Scientist: The target, a DKNYY family protein, offers a sheet of aromatic and aliphatic side chains bordered by helices and loops. How can a minibinder cover that oily surface while satisfying the polar groups around it?

The target sequence is MKNKIHLLFLLAIFISCSRTKTIEEVLIAKPNDYWIYYSPYSGGYTYYKFGEDKISQRYERDSKNKFYKYEGEGDVMETPQKWSVSQDSILRFKGFVYDVVSYNEEVVVLYYKIEDNKEGNFVFLTKEKTNKPINYPGFYLDRRVNHPEKYKVPYSWWISK

The 81-residue starting binder is MERVGIWAFPVPSDTDEKIYRVIPMAEKSGAIFVLDITEEKANEVAEKFELLIIINGEKPKKLPKGKEVDFDKLIEELKKS

Folding the sequences together gives this model.
Amino acid sequence: MKNKIHLLFLLAIFISCSRTKTIEEVLIAKPNDYWIYYSPYSGGYTYYKFGEDKISQRYERDSKNKFYKYEGEGDVMETPQKWSVSQDSILRFKGFVYDVVSYNEEVVVLYYKIEDNKEGNFVFLTKEKTNKPINYPGFYLDRRVNHPEKYKVPYSWWISK
Amino acid sequence: MERVGIWAFPVPSDTDEKIYRVIPMAEKSGAIFVLDITEEKANEVAEKFELLIIINGEKPKKLPKGKEVDFDKLIEELKKS
């Protein structure tokens, strides 16, 4: 009986360690949380929510720190659109297809490669509110462990100022 | 010791100080941190470690060669008040 009790305890520990949130659960986030989408090569950032209804929505922030839905007429790329995450951790969002390289509750690291490009591009989703430094290795996934040659930090990578 | 890219963009602040969200990414270990720091702190640490931090999206005229740093020490310096 003691061995069965230790086994149940060990199973409970493993279940707790394996109870990472899925990419979808992380992206949906809490109602008061907004994601900041940052692409180093674009030089700017935008706010998004990923709805449980699988519709993403861009937001804007006014001078009083109040968020409102983006209503840019004629901006087809920034209309509410479907988003999805595949079983192999591919995010479809805003007409792009991203590899989810690593993620936790505070940051999602995305990667895409345009055909004919020598290097791929990293994109970061970080929560608008963060009260703490986000420390490695607190990621629930890290594709760089098994695919280090694919997800290299580019030598000539550009960032926003 | 490994090469590091440091990405930064402005974020809203509760004070009148300019706050940047900085994302150091280590090439070899794959470590990624996300920290909110002042512009002065970002420049201080970049100078100390001889790193290029590009804030506001301007491309440098010359591509950086990449410099190896002690990533744990870099993160500790970024975390200091």

Colleague: We can compare each round of mutation with the working design, the best so far. All the structures and binding effects here are computed, not measured in a laboratory.

Scientist: Is the binder improved by mutating alanine 31 to glycine?

Colleague: The predictions suggest so, and Gly31 enters the working design. Alanine in this binder loop rests against target Tyr136, whereas glycine only grazes Tyr136 and Arg144. Elsewhere some packing is lost, but the backbone of binder Ala8 gains a hydrogen bond to target Tyr38. A more flexible loop may let the binder settle differently.

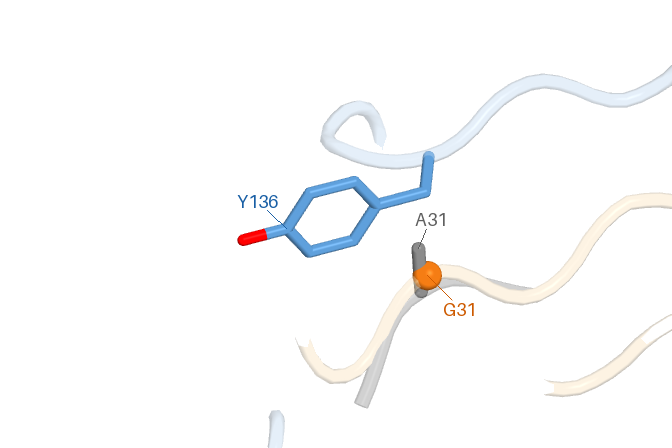
Alanine 31 to glycine beside target Tyr136, with the old side chain gray, the new one orange and the target's residues blue. Each close-up shows one of several predicted models, with close polar atoms joined by dashes; the text follows the consensus of the predictions, so the two can differ.

Scientist: Does lysine 79 to arginine make a stronger binder or a weaker one?

Colleague: Neither; predicted binding is equivalent, so Lys79 stays. This helix lysine lies against target Pro133, while arginine finds no lasting partner. That contact seems to matter little.

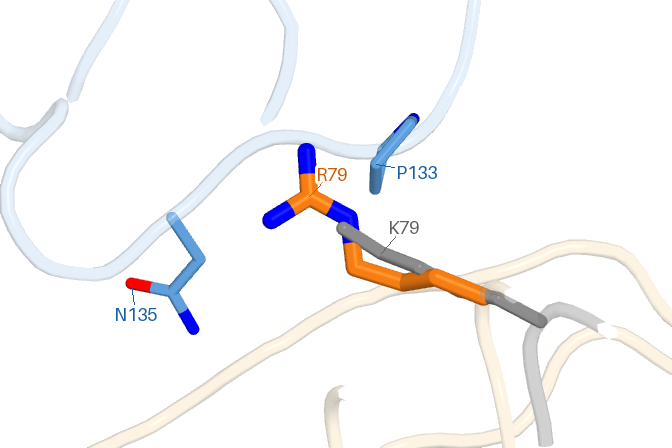
Lysine 79 to arginine, with target Pro133 and Asn135.

Scientist: After lysine 41 to glutamate, how well does it bind?

Colleague: About as well as before, by prediction, and we keep Lys41. Neither residue at this helix position steadily touches the target, which may be why reversing the charge is tolerated.

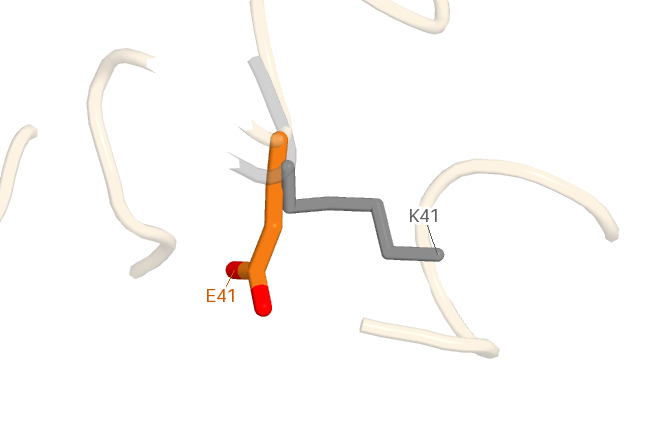
Lysine 41 to glutamate, with no target residue close enough to draw.

Scientist: Does tryptophan 7 to tyrosine improve it?

Colleague: It appears not; predicted binding hardly changes, and the mutation is set aside. From the binder's first strand, tryptophan meets target Tyr38, Pro40, Phe124 and Trp157. Tyrosine retains only Pro40 and Phe124, so the larger ring's reach seems dispensable.

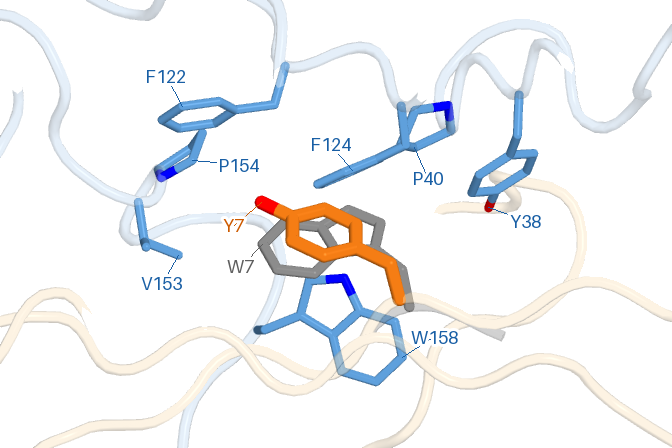
Tryptophan 7 to tyrosine, among target residues including Tyr38, Pro40 and Phe124.

Scientist: Take tryptophan 7 to asparagine together with leucine 63 to isoleucine. Stronger or weaker?

Colleague: Stronger in the predictions, and both carry forward. The small, polar Asn7 still touches target Tyr38, Pro40 and Trp157, but leaves Phe124. Binder loop residue 63 shifts from target Tyr155 to Ser160. These contacts don't readily explain the gain, and neither mutation can be credited alone.

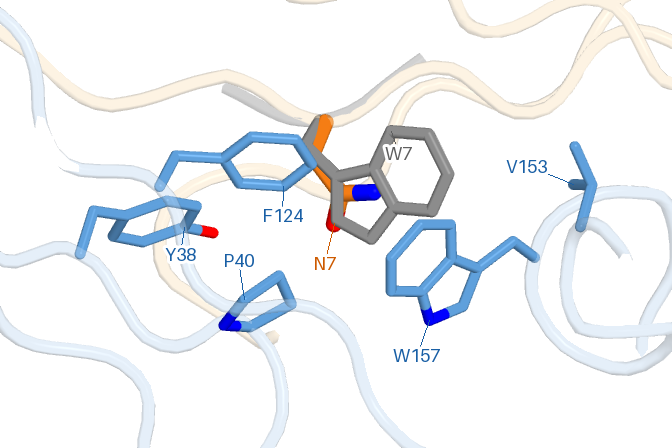
Tryptophan 7 to asparagine, near target Tyr38, Pro40, Phe124 and Trp157.

Scientist: How does it bind after alanine 8 to tyrosine?

Colleague: Less well, the predictions say, so Ala8 remains. Either residue on this strand merely brushes target Tyr38, and binder Ile63 loses its contact with target Ser160. Although binder Phe33 gains some packing, the new ring finds no partner of its own and may disturb the fit.

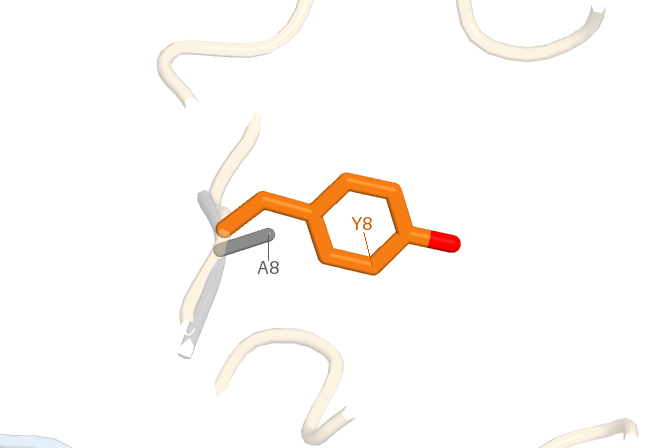
Alanine 8 to tyrosine, with no target residue near enough to show.

Scientist: Is isoleucine 23 to tryptophan an improvement?

Colleague: It appears not; computed binding worsens, and we retain Ile23. On the second strand, isoleucine sits against target Phe124. Tryptophan also reaches Val107 and Thr126, but its rigid ring may crowd the target's sheet. Touching more residues need not mean fitting better.

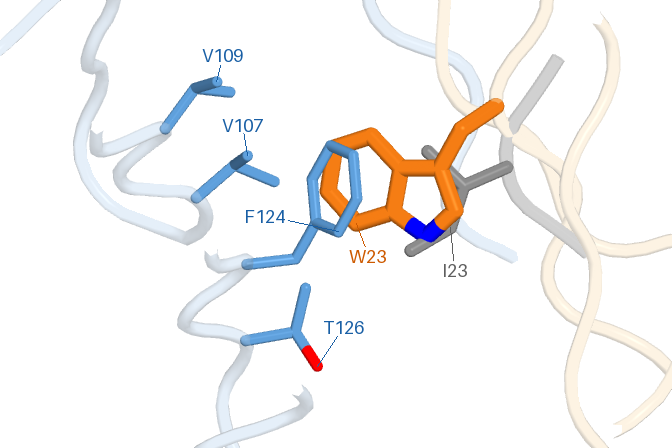
Isoleucine 23 to tryptophan, facing target Val107, Val109, Phe124 and Thr126.

Scientist: Which describes leucine 52 to alanine plus isoleucine 63 to methionine, stronger or weaker?

Colleague: Neither; it is predicted to bind equivalently, so the working design stands. Shortening loop residue 52 gives up contact with target Trp158 and leaves only a glancing touch on Trp157. Meanwhile binder Met63 extends beyond target Ser160 to Trp158 and Ile159. The loss and gain may cancel.

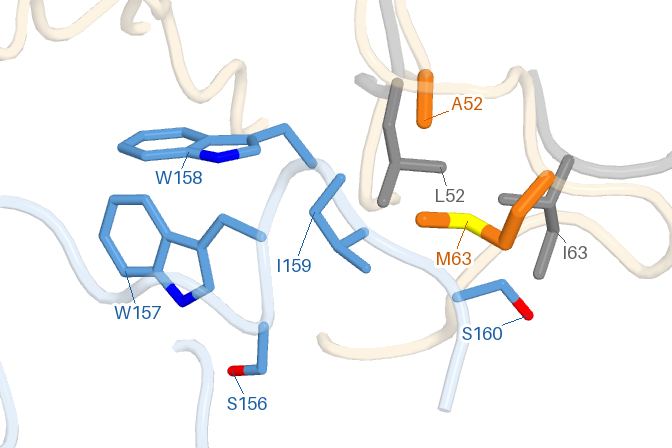
Leucine 52 to alanine and isoleucine 63 to methionine, along target Ser156 through Ser160.

Scientist: After valine 34 to tyrosine and asparagine 56 to valine, how well does it bind?

Colleague: Far less well in the predictions, and neither is kept. Val34, on the third strand, nestles against target Val107, Ile134 and Tyr136, and its backbone hydrogen-bonds to that of Ile134. Tyrosine keeps only Val107 of these, while touching and hydrogen-bonding to target Glu106. Binder Val56 presses on target Tyr38 and Gly43, and the backbone of binder Gly57 loses its hydrogen bond to Tyr38. Either site could be responsible.

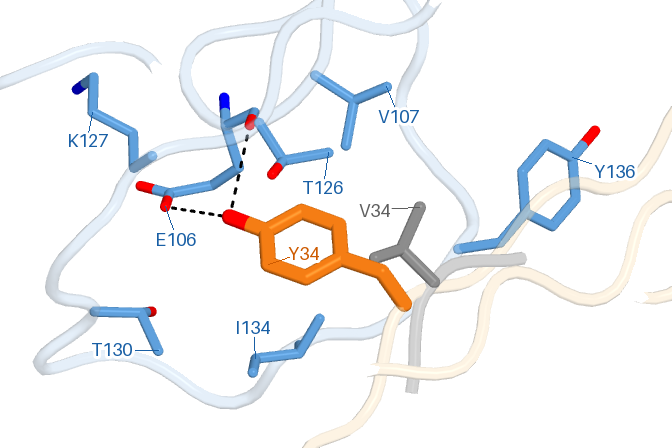
Valine 34 to tyrosine, with target residues including Glu106, Val107, Ile134 and Tyr136.

Scientist: Does asparagine 56 to valine alone improve the working design?

Colleague: It appears not; predicted binding worsens, so Asn56 stays. This loop asparagine skims target Tyr38, Gly43 and Gly44. Valine sits more firmly on the first two, but the binder loses the Gly57 hydrogen bond and Ile63's contact with target Ser160. The added packing apparently cannot compensate. The previous round's larger drop suggests that binder Tyr34 does further harm.

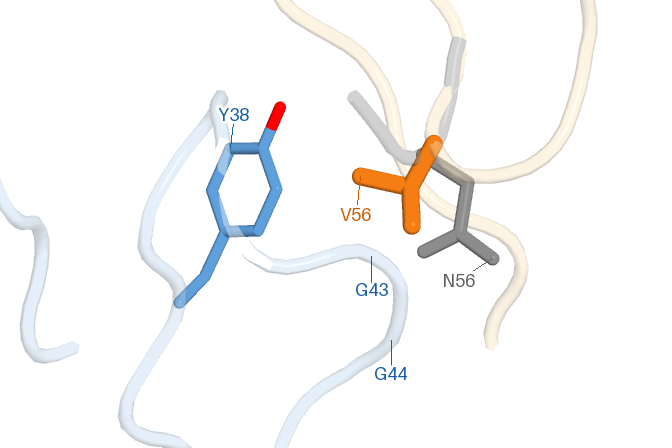
Asparagine 56 to valine, beside target Tyr38, Gly43 and Gly44.

Scientist: Is the binder stronger or weaker with alanine 8 to tryptophan?

Colleague: Much weaker, as modelled, and we keep alanine. Tryptophan makes no more of target Tyr38 than alanine does, while binder Gly57 and Ile63 lose those same contacts. Together with the tyrosine result, this suggests that position 8 accommodates bulk poorly.

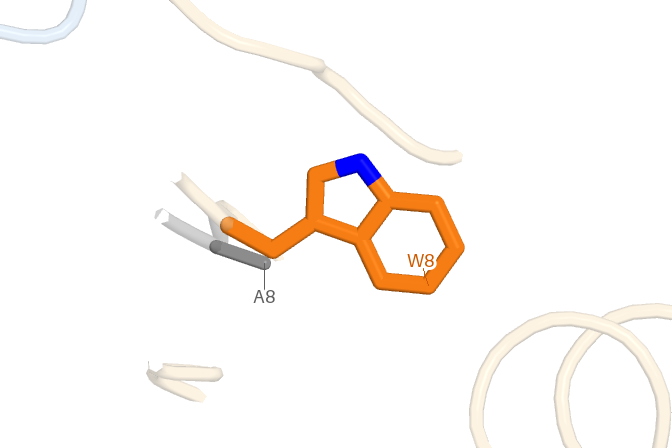
Alanine 8 to tryptophan, with no target residue within drawing range.

Scientist: How well does it bind after arginine 21 to valine?

Colleague: It is expected to bind far less well, so Arg21 stays. From the second strand, arginine lies along target Thr126 and hydrogen-bonds both to it and to the backbone of Lys127. Valine's short side chain cannot donate hydrogen bonds and makes no stable contact. Binder Lys59 gains contacts elsewhere, but they apparently cannot replace this polar anchor.

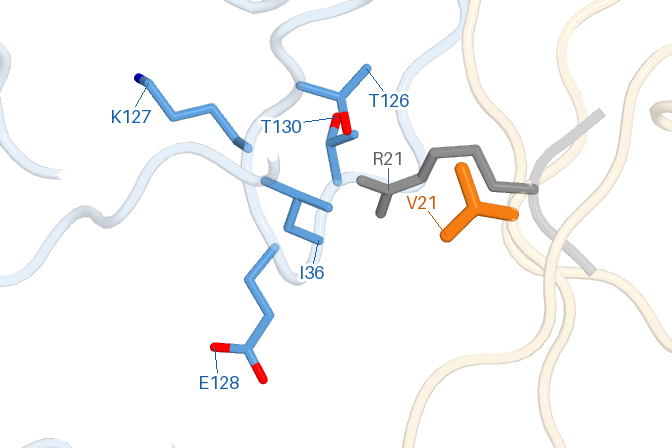
Arginine 21 to valine, near target Thr126, Lys127 and Glu128.

Scientist: Is it improved by alanine 8 to tryptophan combined with asparagine 56 to threonine?

Colleague: It appears not; modelled binding worsens, and both are dropped. Binder Trp8 still only grazes target Tyr38, and Thr56 gives up asparagine's light contacts. Binder Gly57 again loses its hydrogen bond to Tyr38, a plausible part of the cost.

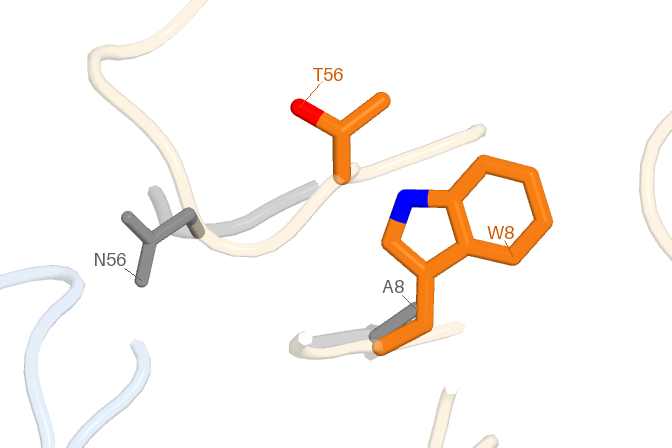
Alanine 8 to tryptophan and asparagine 56 to threonine, with the old binder laid onto the new pose and no target residue close enough to draw.

Scientist: Does glycine 5 to alanine give a stronger binder or a weaker one?

Colleague: A stronger one, by prediction, and Ala5 joins the working design. Glycine on this strand scarcely reaches target Val153 and Trp157, whereas alanine rests against Trp157 and Trp158. Its methyl group probably fills a small gap beside the rings, and alanine generally suits a strand better than glycine. The gain comes despite binder Met25 and Ile63 losing contact with target Arg144 and Ser160, respectively.

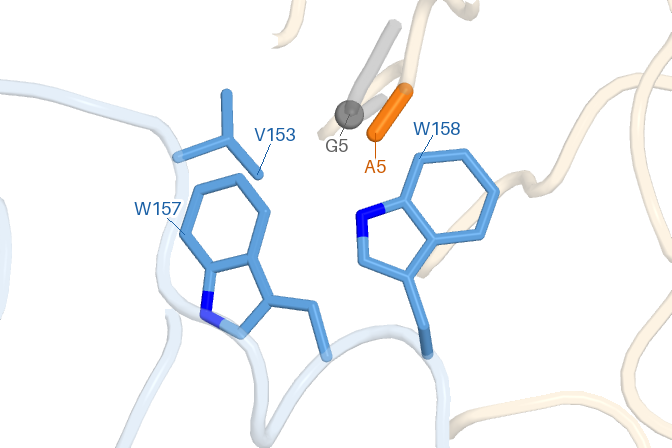
Glycine 5 to alanine, with target Val153, Trp157 and Trp158.

Scientist: After asparagine 7 to isoleucine, how does it bind?

Colleague: Predicted binding is about the same, so Asn7 remains. Both touch target Tyr38, Pro40 and Trp157, and the position seems to accept polar and nonpolar side chains alike.

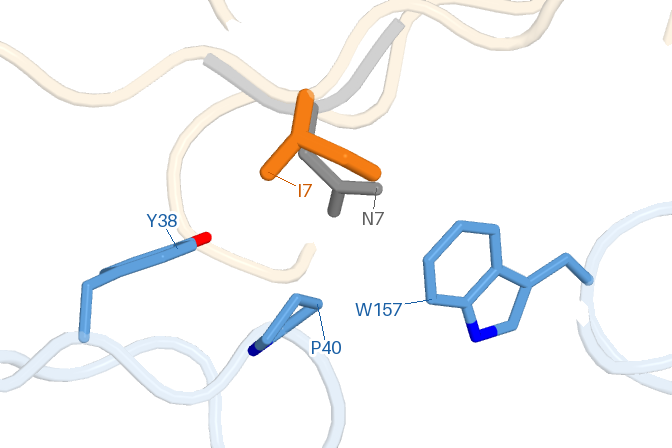
Asparagine 7 to isoleucine, beside target Tyr38, Pro40 and Trp157.

Scientist: Does leucine 52 to arginine improve the binder?

Colleague: It appears not; computed binding worsens, and Leu52 is retained. Leucine lies against target Trp157 and Trp158, while arginine holds no steady contact. Losing nonpolar cover over those rings is the likely cost, one that binder Met63 may offset in the earlier alanine variant.

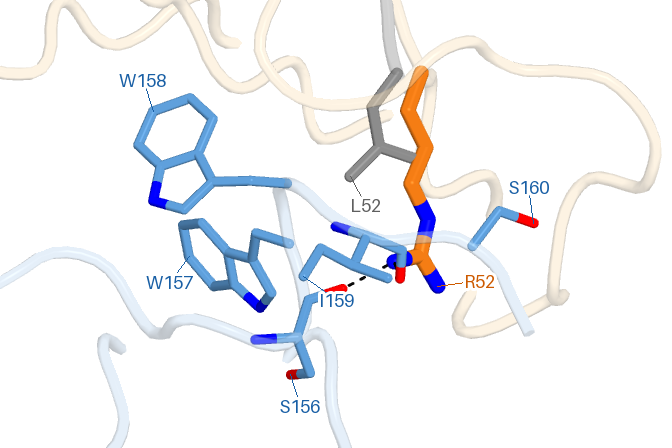
Leucine 52 to arginine, along target Ser156 through Ser160.

Scientist: Which design is best overall?

Colleague: The one combining alanine 31 to glycine, tryptophan 7 to asparagine, leucine 63 to isoleucine and glycine 5 to alanine. It is predicted to bind far better than the start, and its interface is modelled with confidence.

Its sequence is MERVAINAFPVPSDTDEKIYRVIPMAEKSGGIFVLDITEEKANEVAEKFELLIIINGEKPKKIPKGKEVDFDKLIEELKKS

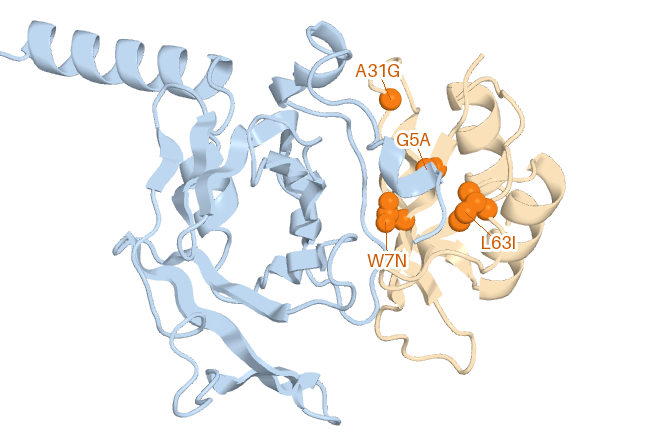
The whole final complex, with the target pale blue, the binder pale orange and side chains that differ from the start as orange spheres.

Scientist: So what does this target want from a binder?

Colleague: The predictions favor moderately sized nonpolar side chains on its sheet, with binder Ile23 on target Phe124 and binder Val34 on target Val107. Target Trp157 and Trp158 suit the binder's small Ala5 and aliphatic Leu52. Binder Phe9 and Met25 cover further aromatic surface, though no round tests them.

For polar contacts, they favor a long hydrogen-bond donor, binder Arg21, reaching target Thr126 and Lys127. They also favor loops that present their backbones: in the best design, binder Gly31 hydrogen-bonds to target Arg144, and binder Gly57, next to Asn56, to target Tyr38.

Binder positions 7, 41 and 79 tolerate the substitutions tried. The predictions argue against large aromatic rings at 8, 23 and probably 34, valine at 21 or 56, and arginine at 52.